Researcher: A cysteine flanked by proline and lysine sits in a loop at this site on a bacterial MOSC domain-containing protein. The binder is a 93-residue minibinder.

Target sequence: MIKAIFTAPKRRAPQQQHTEVTLHADRGIVGDRNYDRQQYPGQNITFVESEEIAAFNQRFGQSIPWHATRRNVITQGVRLNALEGQRFAIGDVLFEGVELCEPCKLLGDDLAGDGLSSAEVVKAFVSRGGLRARILNDGEIREGMSVARLPEQVSDR

Starting binder: MSEEQKKKLEKFREEVKEYYNDLEVEEDDEKVTLYLKLKASNPDDVSDEMLLLVMDKFADIFEDDEDFDGEVTLSFEKDEETGKLIIVLKAYR

The two are predicted to dock like this:
Amino acid sequence: MIKAIFTAPKRRAPQQQHTEVTLHADRGIVGDRNYDRQQYPGQNITFVESEEIAAFNQRFGQSIPWHATRRNVITQGVRLNALEGQRFAIGDVLFEGVELCEPCKLLGDDLAGDGLSSAEVVKAFVSRGGLRARILNDGEIREGMSVARLPEQVSDR
Amino acid sequence: MSEEQKKKLEKFREEVKEYYNDLEVEEDDEKVTLYLKLKASNPDDVSDEMLLLVMDKFADIFEDDEDFDGEVTLSFEKDEETGKLIIVLKAYR
């Protein structure tokens, strides 16, 4: 289930929360800093599990908000890592999980503090930082929508 | 990679040589990937200082290249033959 959706108009701008966003195939979220970038398609939308953020906060005595991860879509009850290389749907919009959204040093630097080093943050988010996905068709997604993994593809497709 | 970046990579190899048994680099249209095959077996045995050094110095190779977005990501793999840890760094175009 989608719990929250965030965008930022540019790299270091504050995150903005939305109830609903418009998606364009292979271009991203309209209004987001990663929209229509001329890099490969997996850089247009990112997902992270609220459970992983909660686990980080519990383990390290932190209280980072969901948007501090700077991922676009916050999910609950979804094993995002299992969607790598898989197709899934949210409403009428289809996605392909491209790769795990592994942590960078900037994430570590942004979340370091209160006795927690940048390296400790980065290590904590390895394989827990979410999923980068490709948007396959135009449409809209909103808070409260379910995430549905599609059946394995059959050879005639 | 440019000739300047290849020289920076050779300097990187020398600067971190005490930490690894083997170092491999792959590149394609999307990214440059570094595989640093460590002497350690577990991420908990990798010092924070070593990790930051490796990430910073790998990122410096691409510092002035507009074709790269400037971010370097970290992941871990395990060498199936030896059980040793592999640090995987990726610099995306």

How do they meet?

Modeller: The binder's second helix lies against the target's Lys105, Ala119, Val122 and Lys123, while its third strand runs along the target's Glu102 and Pro103, beside that cysteine, Cys104. All structures and outcomes here are computed predictions, so real binding may differ.

Researcher: Take Leu51→His/Met55→Asn/Glu71→Val/Ser75→Thr in the binder. In the helix, Leu51 rests on the target's Lys123, and Met55 on Lys105 and Val122. Glu71 touches the target's Cys104 and Leu106, and Ser75 its Glu102.

Modeller: Predicted affinity decreases sharply, and no reliable placement emerges. Making two greasy helix residues polar probably removes important packing, though the four mutations cannot be separated.

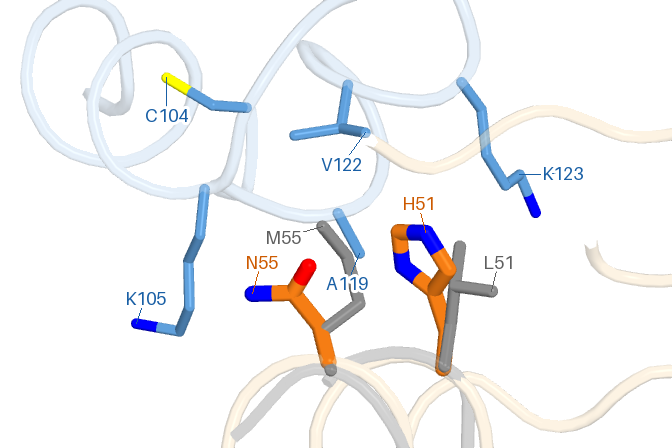
Met55→Asn and Leu51→His overlaid on the earlier pose near Lys105, Val122 and Lys123, with old side chains gray, new ones orange and target residues blue. Only one of the repeated predictions is pictured each time, with dashes for its possible hydrogen bonds; the discussion ignores those that don't recur across predictions.

Researcher: What about Glu30→Asp/Asp48→Glu/Arg93→Glu? Glu30 lies on the target's Tyr40, and Arg93 grazes Gln39. Helical Asp48 hydrogen-bonds to the target's Ser117 and forms a salt bridge with Lys123.

Modeller: This design ranks worse. Glu48 loses both bonds while remaining near the target's negative Glu120, so the shorter acid may fit better. Asp30 also makes only faint contact.

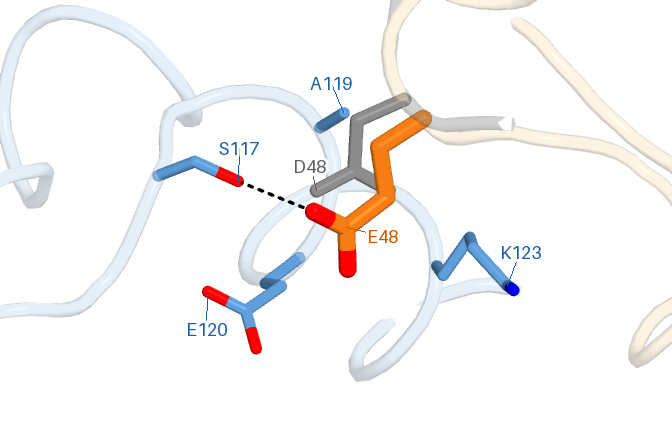
Asp48→Glu beside the target's Ser117, Glu120 and Lys123.

Researcher: And Glu30→Phe/Asp69→Asn, both in loops? Glu30 contacts the target's Tyr40, while Asp69 brushes Arg11 and Arg37.

Modeller: Predicted binding is stronger, making this the running best. Phe30 covers the target's Gln39 and Tyr40, plausibly a good surface for a ring. Asn69 stays peripheral, and the binder's Glu71 gains a salt bridge to Arg132. Either mutation could be responsible.

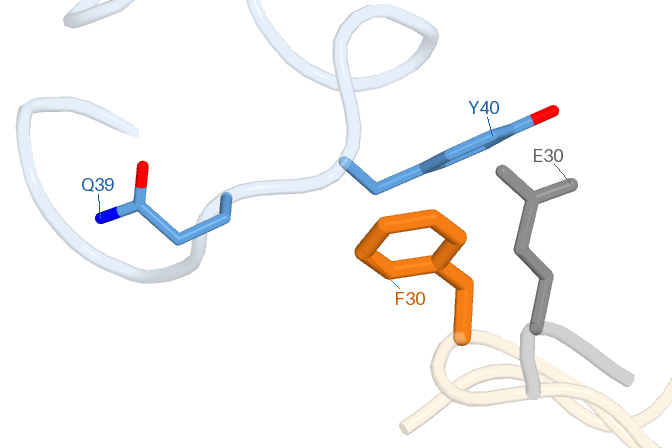
Glu30→Phe with the target's Gln39 and Tyr40.

Researcher: How does Asp56→Tyr/Tyr92→Trp fare? Helical Asp56 pairs with the target's Lys105. Tyr92, in the fourth strand, sits against the target's Tyr40 and Arg132 and hydrogen-bonds to Glu99.

Modeller: It underperforms badly in silico. Tyr56 trades the salt bridge for a hydrogen bond to the target's Asp109, and Trp92 keeps just a trace of contact with Glu99. Losing Tyr92's combination of ring and hydroxyl may be costly.

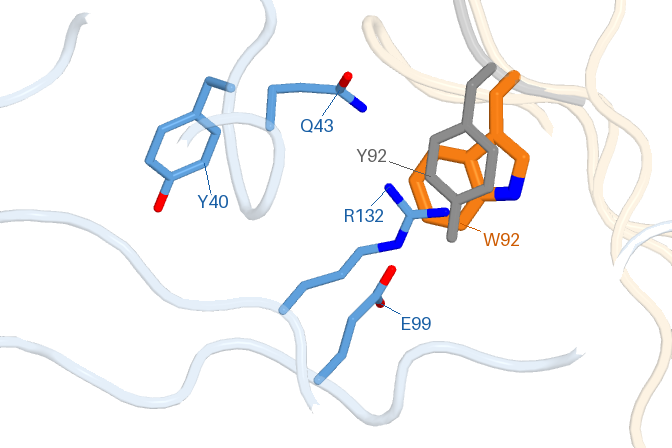
Tyr92→Trp among the target's Tyr40, Glu99 and Arg132.

Researcher: Consider Val46→Asp/Met55→Ser/Asn69→Asp. Val46's loop backbone bonds to the target's Lys123, Met55 lies on Lys105 and Val122, and Asn69 skims Arg11, Gln38 and Gln43.

Modeller: The set is predicted to be very harmful. Asp69 gains a backbone hydrogen bond to the target's Arg11, but Asp46 and Ser55 lose steady contact. Serine is probably too small and polar to replace methionine.

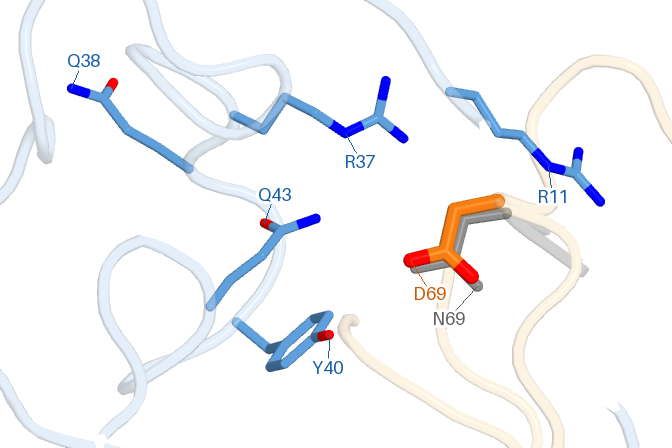
Asn69→Asp near the target's Arg11, Arg37 and Gln38.

Researcher: What of Phe30→Ala/Pro43→Ile/Met55→Phe/Ser75→Asn? Phe30 covers the target's Gln39 and Tyr40, and the binder's loop residue Pro43 hardly reaches Lys123. Met55 meets Lys105 and Val122, and Ser75 meets Glu102.

Modeller: Predicted affinity increases, and all four carry forward. Phe55 adds the target's Cys104 to methionine's contacts, and Ile43 settles against Lys123. Ala30 touches Tyr40 and makes a backbone hydrogen bond to it, while Asn75 stays on Glu102. Fuller nonpolar packing is a plausible reason, since lysine's long carbon chain also offers greasy surface.

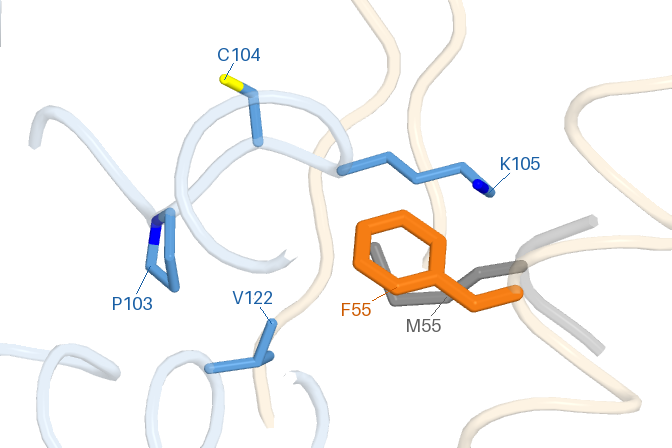
Met55→Phe by the target's Cys104, Lys105 and Val122.

Researcher: And Phe55→Tyr/Phe76→Leu? Phe55 sits on the target's Cys104, Lys105 and Val122, and third-strand Phe76 on Lys123 and Val126.

Modeller: That ranks far worse, with no dependable pose. The added hydroxyl may be hard to bury, or leucine may cover too little surface.

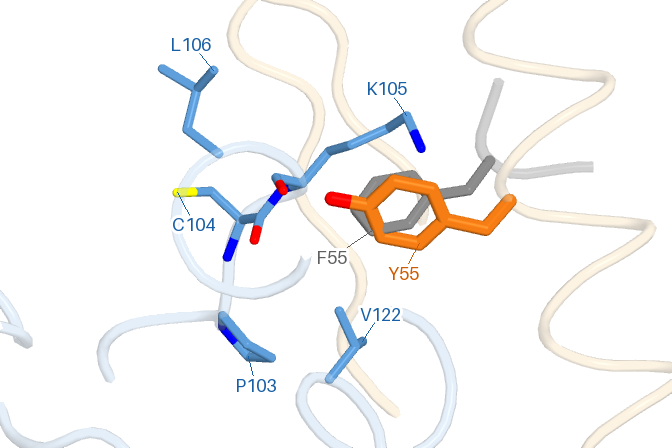
Phe55→Tyr with the target's Cys104, Lys105 and Val122.

Researcher: What happens with Ala40→Val/Asp44→Glu/Asp56→Ser? The binder's Ala40 and Asp44 are loop residues without stable target contacts. Asp56 has its salt bridge to the target's Lys105.

Modeller: It outperforms the running best in silico and replaces it. Ser56 only grazes Lys105, and the other two still make no steady contact. The contacts don't explain the gain, but the salt bridge appears dispensable.

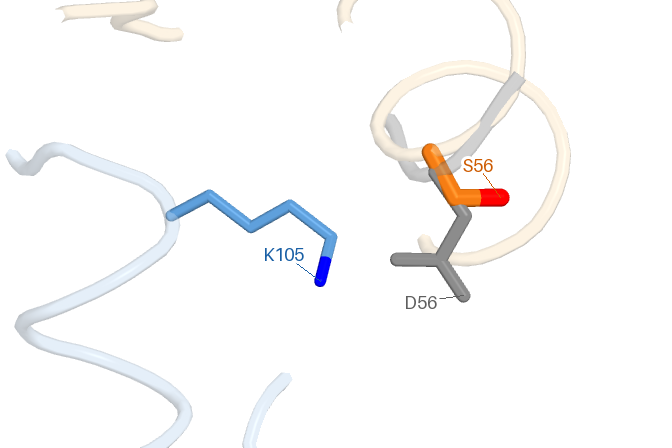
Asp56→Ser next to the target's Lys105.

Researcher: How about Lys31→Tyr/Asn75→Gly? Lys31, in the second strand, brushes the target's Glu99, and Asn75 leans on Glu102.

Modeller: Predicted binding is weaker. Both new residues touch the target only lightly, and the binder's Arg93 loses a backbone hydrogen bond to Tyr40. Glycine removes the packing on Glu102 and may loosen the strand.

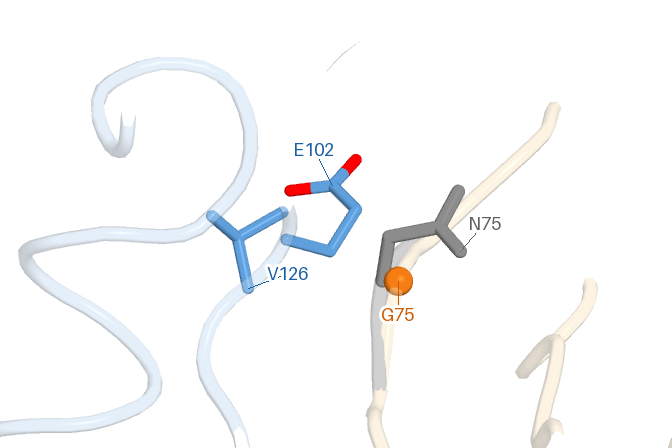
Asn75→Gly near the target's Glu102 and Val126.

Researcher: And Phe55→Trp/Lys90→His? Phe55 contacts the target's Cys104, Lys105 and Val122, while fourth-strand Lys90 forms a salt bridge with Glu99.

Modeller: Predicted affinity decreases steeply, and the binder's position becomes uncertain. Tryptophan may be too bulky, and histidine, shorter and mostly neutral, is a poor substitute for lysine in a salt bridge.

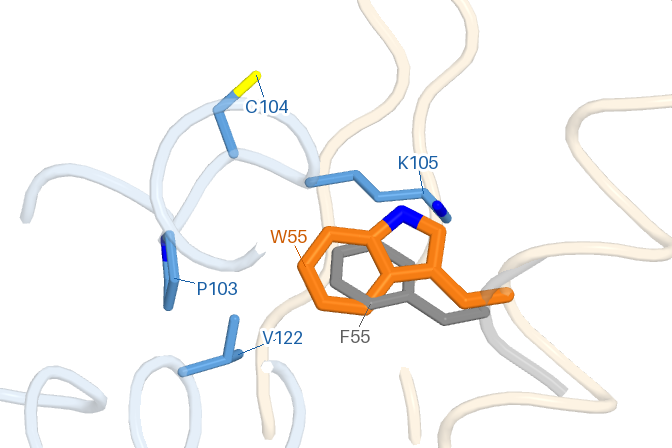
Phe55→Trp against the target's Cys104, Lys105 and Val122.

Researcher: What about Leu36→Ile/Asn75→Gly? Second-strand Leu36 has no regular target partner, and Asn75 touches the target's Glu102.

Modeller: The pair is predicted to be harmful. Ile36 stays off the interface, Gly75 scarcely meets Glu102, and the binder's Asp48 loses its bond to Ser117. Glycine is a recurring suspect, though never tested alone.

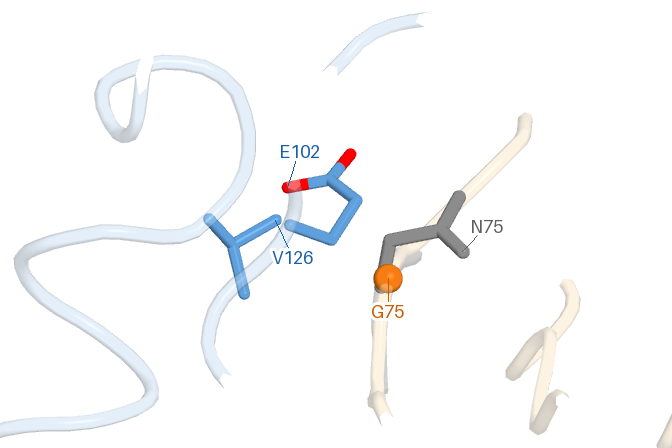
Asn75→Gly alongside the target's Glu102 and Val126.

Researcher: Take Ala30→Gly/Ser56→Asn/Ala59→Asn/Val72→Met. Ala30 rests on the target's Tyr40, and helical Ser56 and Ala59 skim Lys105. Val72's strand backbone hydrogen-bonds to that lysine's backbone.

Modeller: It ranks much worse, and no trustworthy pose forms. Three larger side chains around the target's Lys105 might crowd it and disturb the backbone pairing.

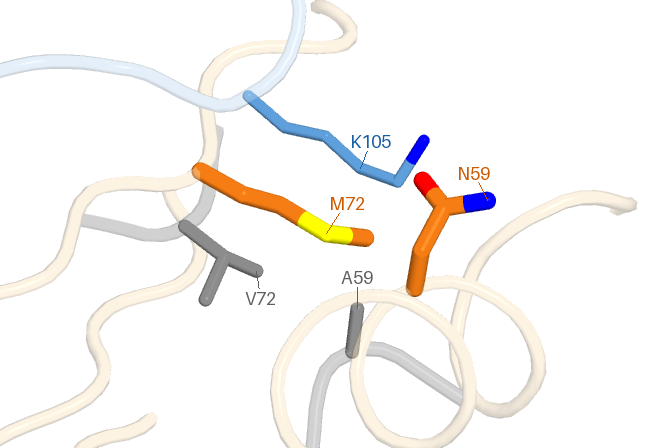
Val72→Met and Ala59→Asn around the target's Lys105.

Researcher: And Leu36→Ile/Asn75→Gly/Arg93→Lys? Leu36 lacks steady contact, Asn75 meets the target's Glu102, and terminal Arg93 has its backbone bond to Tyr40.

Modeller: This underperforms in silico. Lys93 merely brushes the target's Arg37, Tyr40 and Gln43, and Gly75 again gives up the packing on Glu102. Keeping the terminal charge does not rescue the other two mutations.

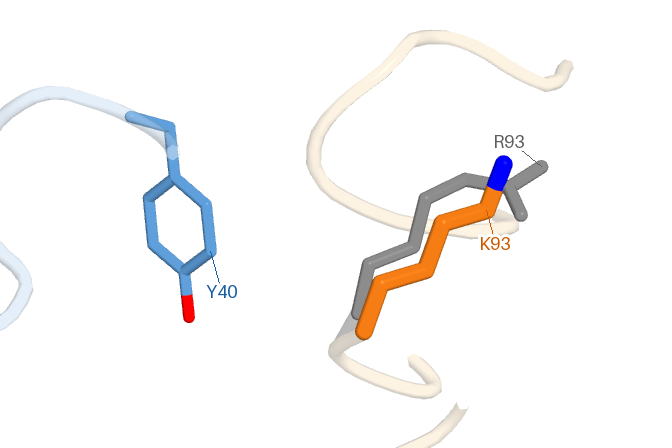
Arg93→Lys beside the target's Tyr40.

Researcher: What does Leu51→Val/Phe55→Leu/Ser56→Val do to the helix interface? Leu51 lies on the target's Ala119 and Lys123, Phe55 spans Cys104, Lys105 and Val122, and Ser56 grazes Lys105.

Modeller: Predicted affinity decreases. Val51 keeps both partners and Val56 presses on Lys105, but Leu55 retains only Lys105, and the binder's Ile43 leaves Lys123. Being nonpolar seems insufficient at position 55 without reaching the target's Val122.

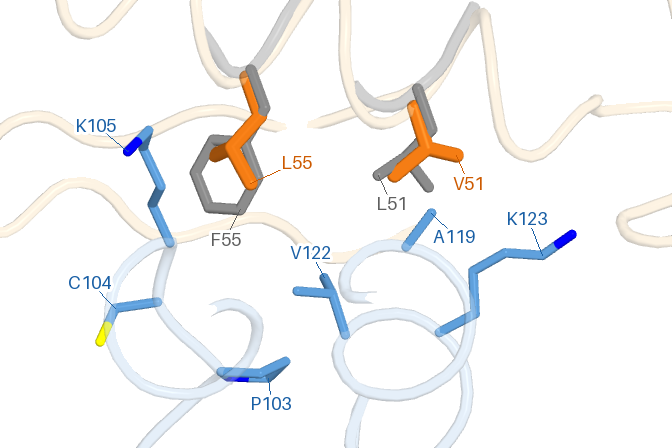
Phe55→Leu and Leu51→Val facing the target's Cys104, Lys105, Ala119, Val122 and Lys123.

Researcher: How does Glu27→Asp/Lys31→Tyr compare? First-strand Glu27 makes no lasting contact, and Lys31 just reaches the target's Glu99.

Modeller: It ranks worse. Neither new residue holds a contact, and the binder's Arg93 loses its bond to the target's Tyr40, as in the earlier Tyr31 design. Removing a positive charge near Glu99 may contribute.

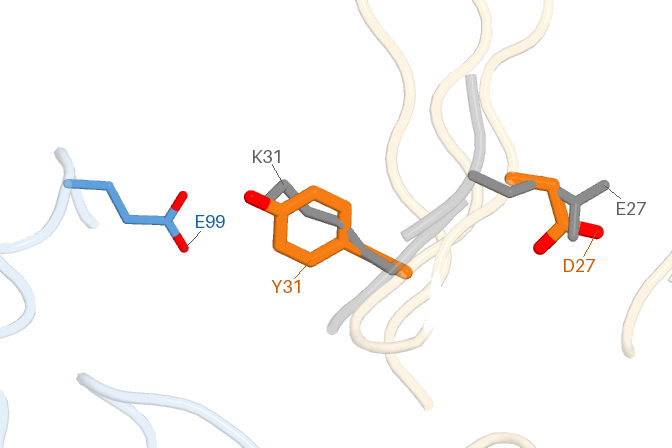
Lys31→Tyr and Glu27→Asp with the target's Glu99.

Researcher: And Ser56→Trp/Glu71→Thr/Thr73→Asn/Arg93→Phe? Ser56 skims the target's Lys105, and Glu71 pairs with Arg132. Third-strand Thr73 lies across Glu102, Pro103 and Cys104, and Arg93's backbone bonds to Tyr40.

Modeller: Predicted binding is far weaker, despite new contacts. Trp56 reaches the target's Lys105, Asp109, Ser118 and Val122, Asn73 hydrogen-bonds to Glu102's backbone and Arg132, and Phe93's backbone bonds to Arg37. These apparently cannot offset losing Glu71's salt bridge and the packing of Thr73, whose branched side chain suits strands.

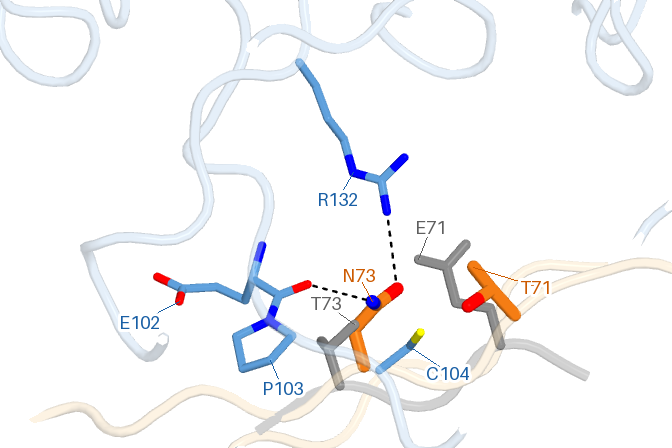
Thr73→Asn and Glu71→Thr near the target's Glu102, Pro103, Cys104 and Arg132.

Researcher: What about Val46→Ala/Leu52→Met? Val46's backbone bonds to the target's Lys123, and helical Leu52 sits on Ser118 and Ala119.

Modeller: The pair is predicted to be harmless, ranking about level, so the running best stands. Met52 keeps leucine's partners, suggesting that either nonpolar chain fits. The bonds from the binder's Val46 to Lys123 and Asp48 to Ser117 disappear with little apparent net cost.

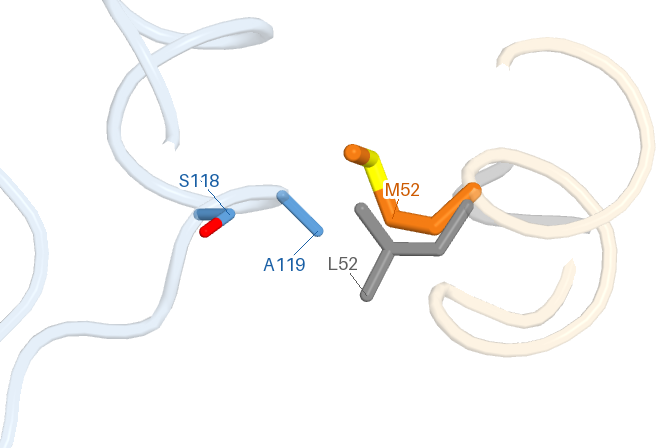
Leu52→Met over the target's Ser118 and Ala119.

Researcher: Which design is best overall?

Modeller: The one carrying Glu30→Ala/Ala40→Val/Pro43→Ile/Asp44→Glu/Met55→Phe/Asp56→Ser/Asp69→Asn/Ser75→Asn relative to the start. It ranks far better than the starting binder, with a confidently predicted interface.

Final binder: MSEEQKKKLEKFREEVKEYYNDLEVEEDDAKVTLYLKLKVSNIEDVSDEMLLLVFSKFADIFEDDEDFNGEVTLNFEKDEETGKLIIVLKAYR

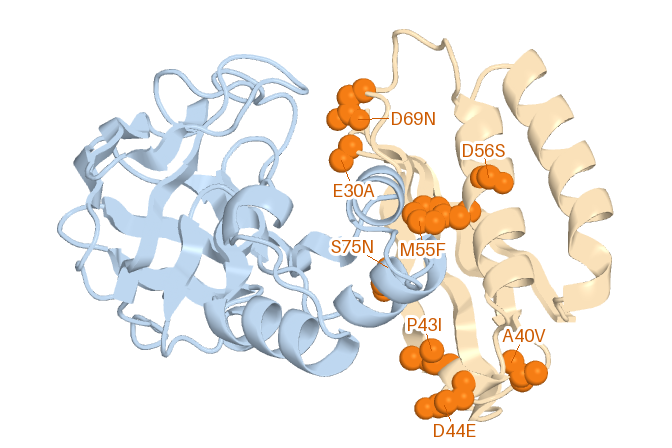
The final complex, with the target pale blue, the binder pale orange and side chains that differ from the start as orange spheres.

Researcher: So what does this target want from a binder?

Modeller: The predictions favor nonpolar packing beside a paired strand, though mutations come in groups, so individual preferences are inferred. Binder position 55 suits phenylalanine, spanning the target's Cys104, Lys105 and Val122. Ile43, Leu51, leucine or methionine at 52, and Phe76 cover the target's stretch from Ser118 to Val126. The binder's Val72 and Leu74 pair their backbones with Lys105 and Pro103, supported by Thr73 and Asn75.

Around that core, the favored arrangement has the binder's Asp48 at Lys123, Glu71 at Arg132, Lys90 at Glu99, and Tyr92 among Tyr40, Glu99 and Arg132. Small residues suffice at binder positions 30 and 56.

The predictions argue against polar residues, leucine, tyrosine or tryptophan at 55, bulky rings at 56, glycine at 75, tyrosine at 31, and trading established packing or the salt bridges to Glu99 and Arg132 for new hydrogen bonds.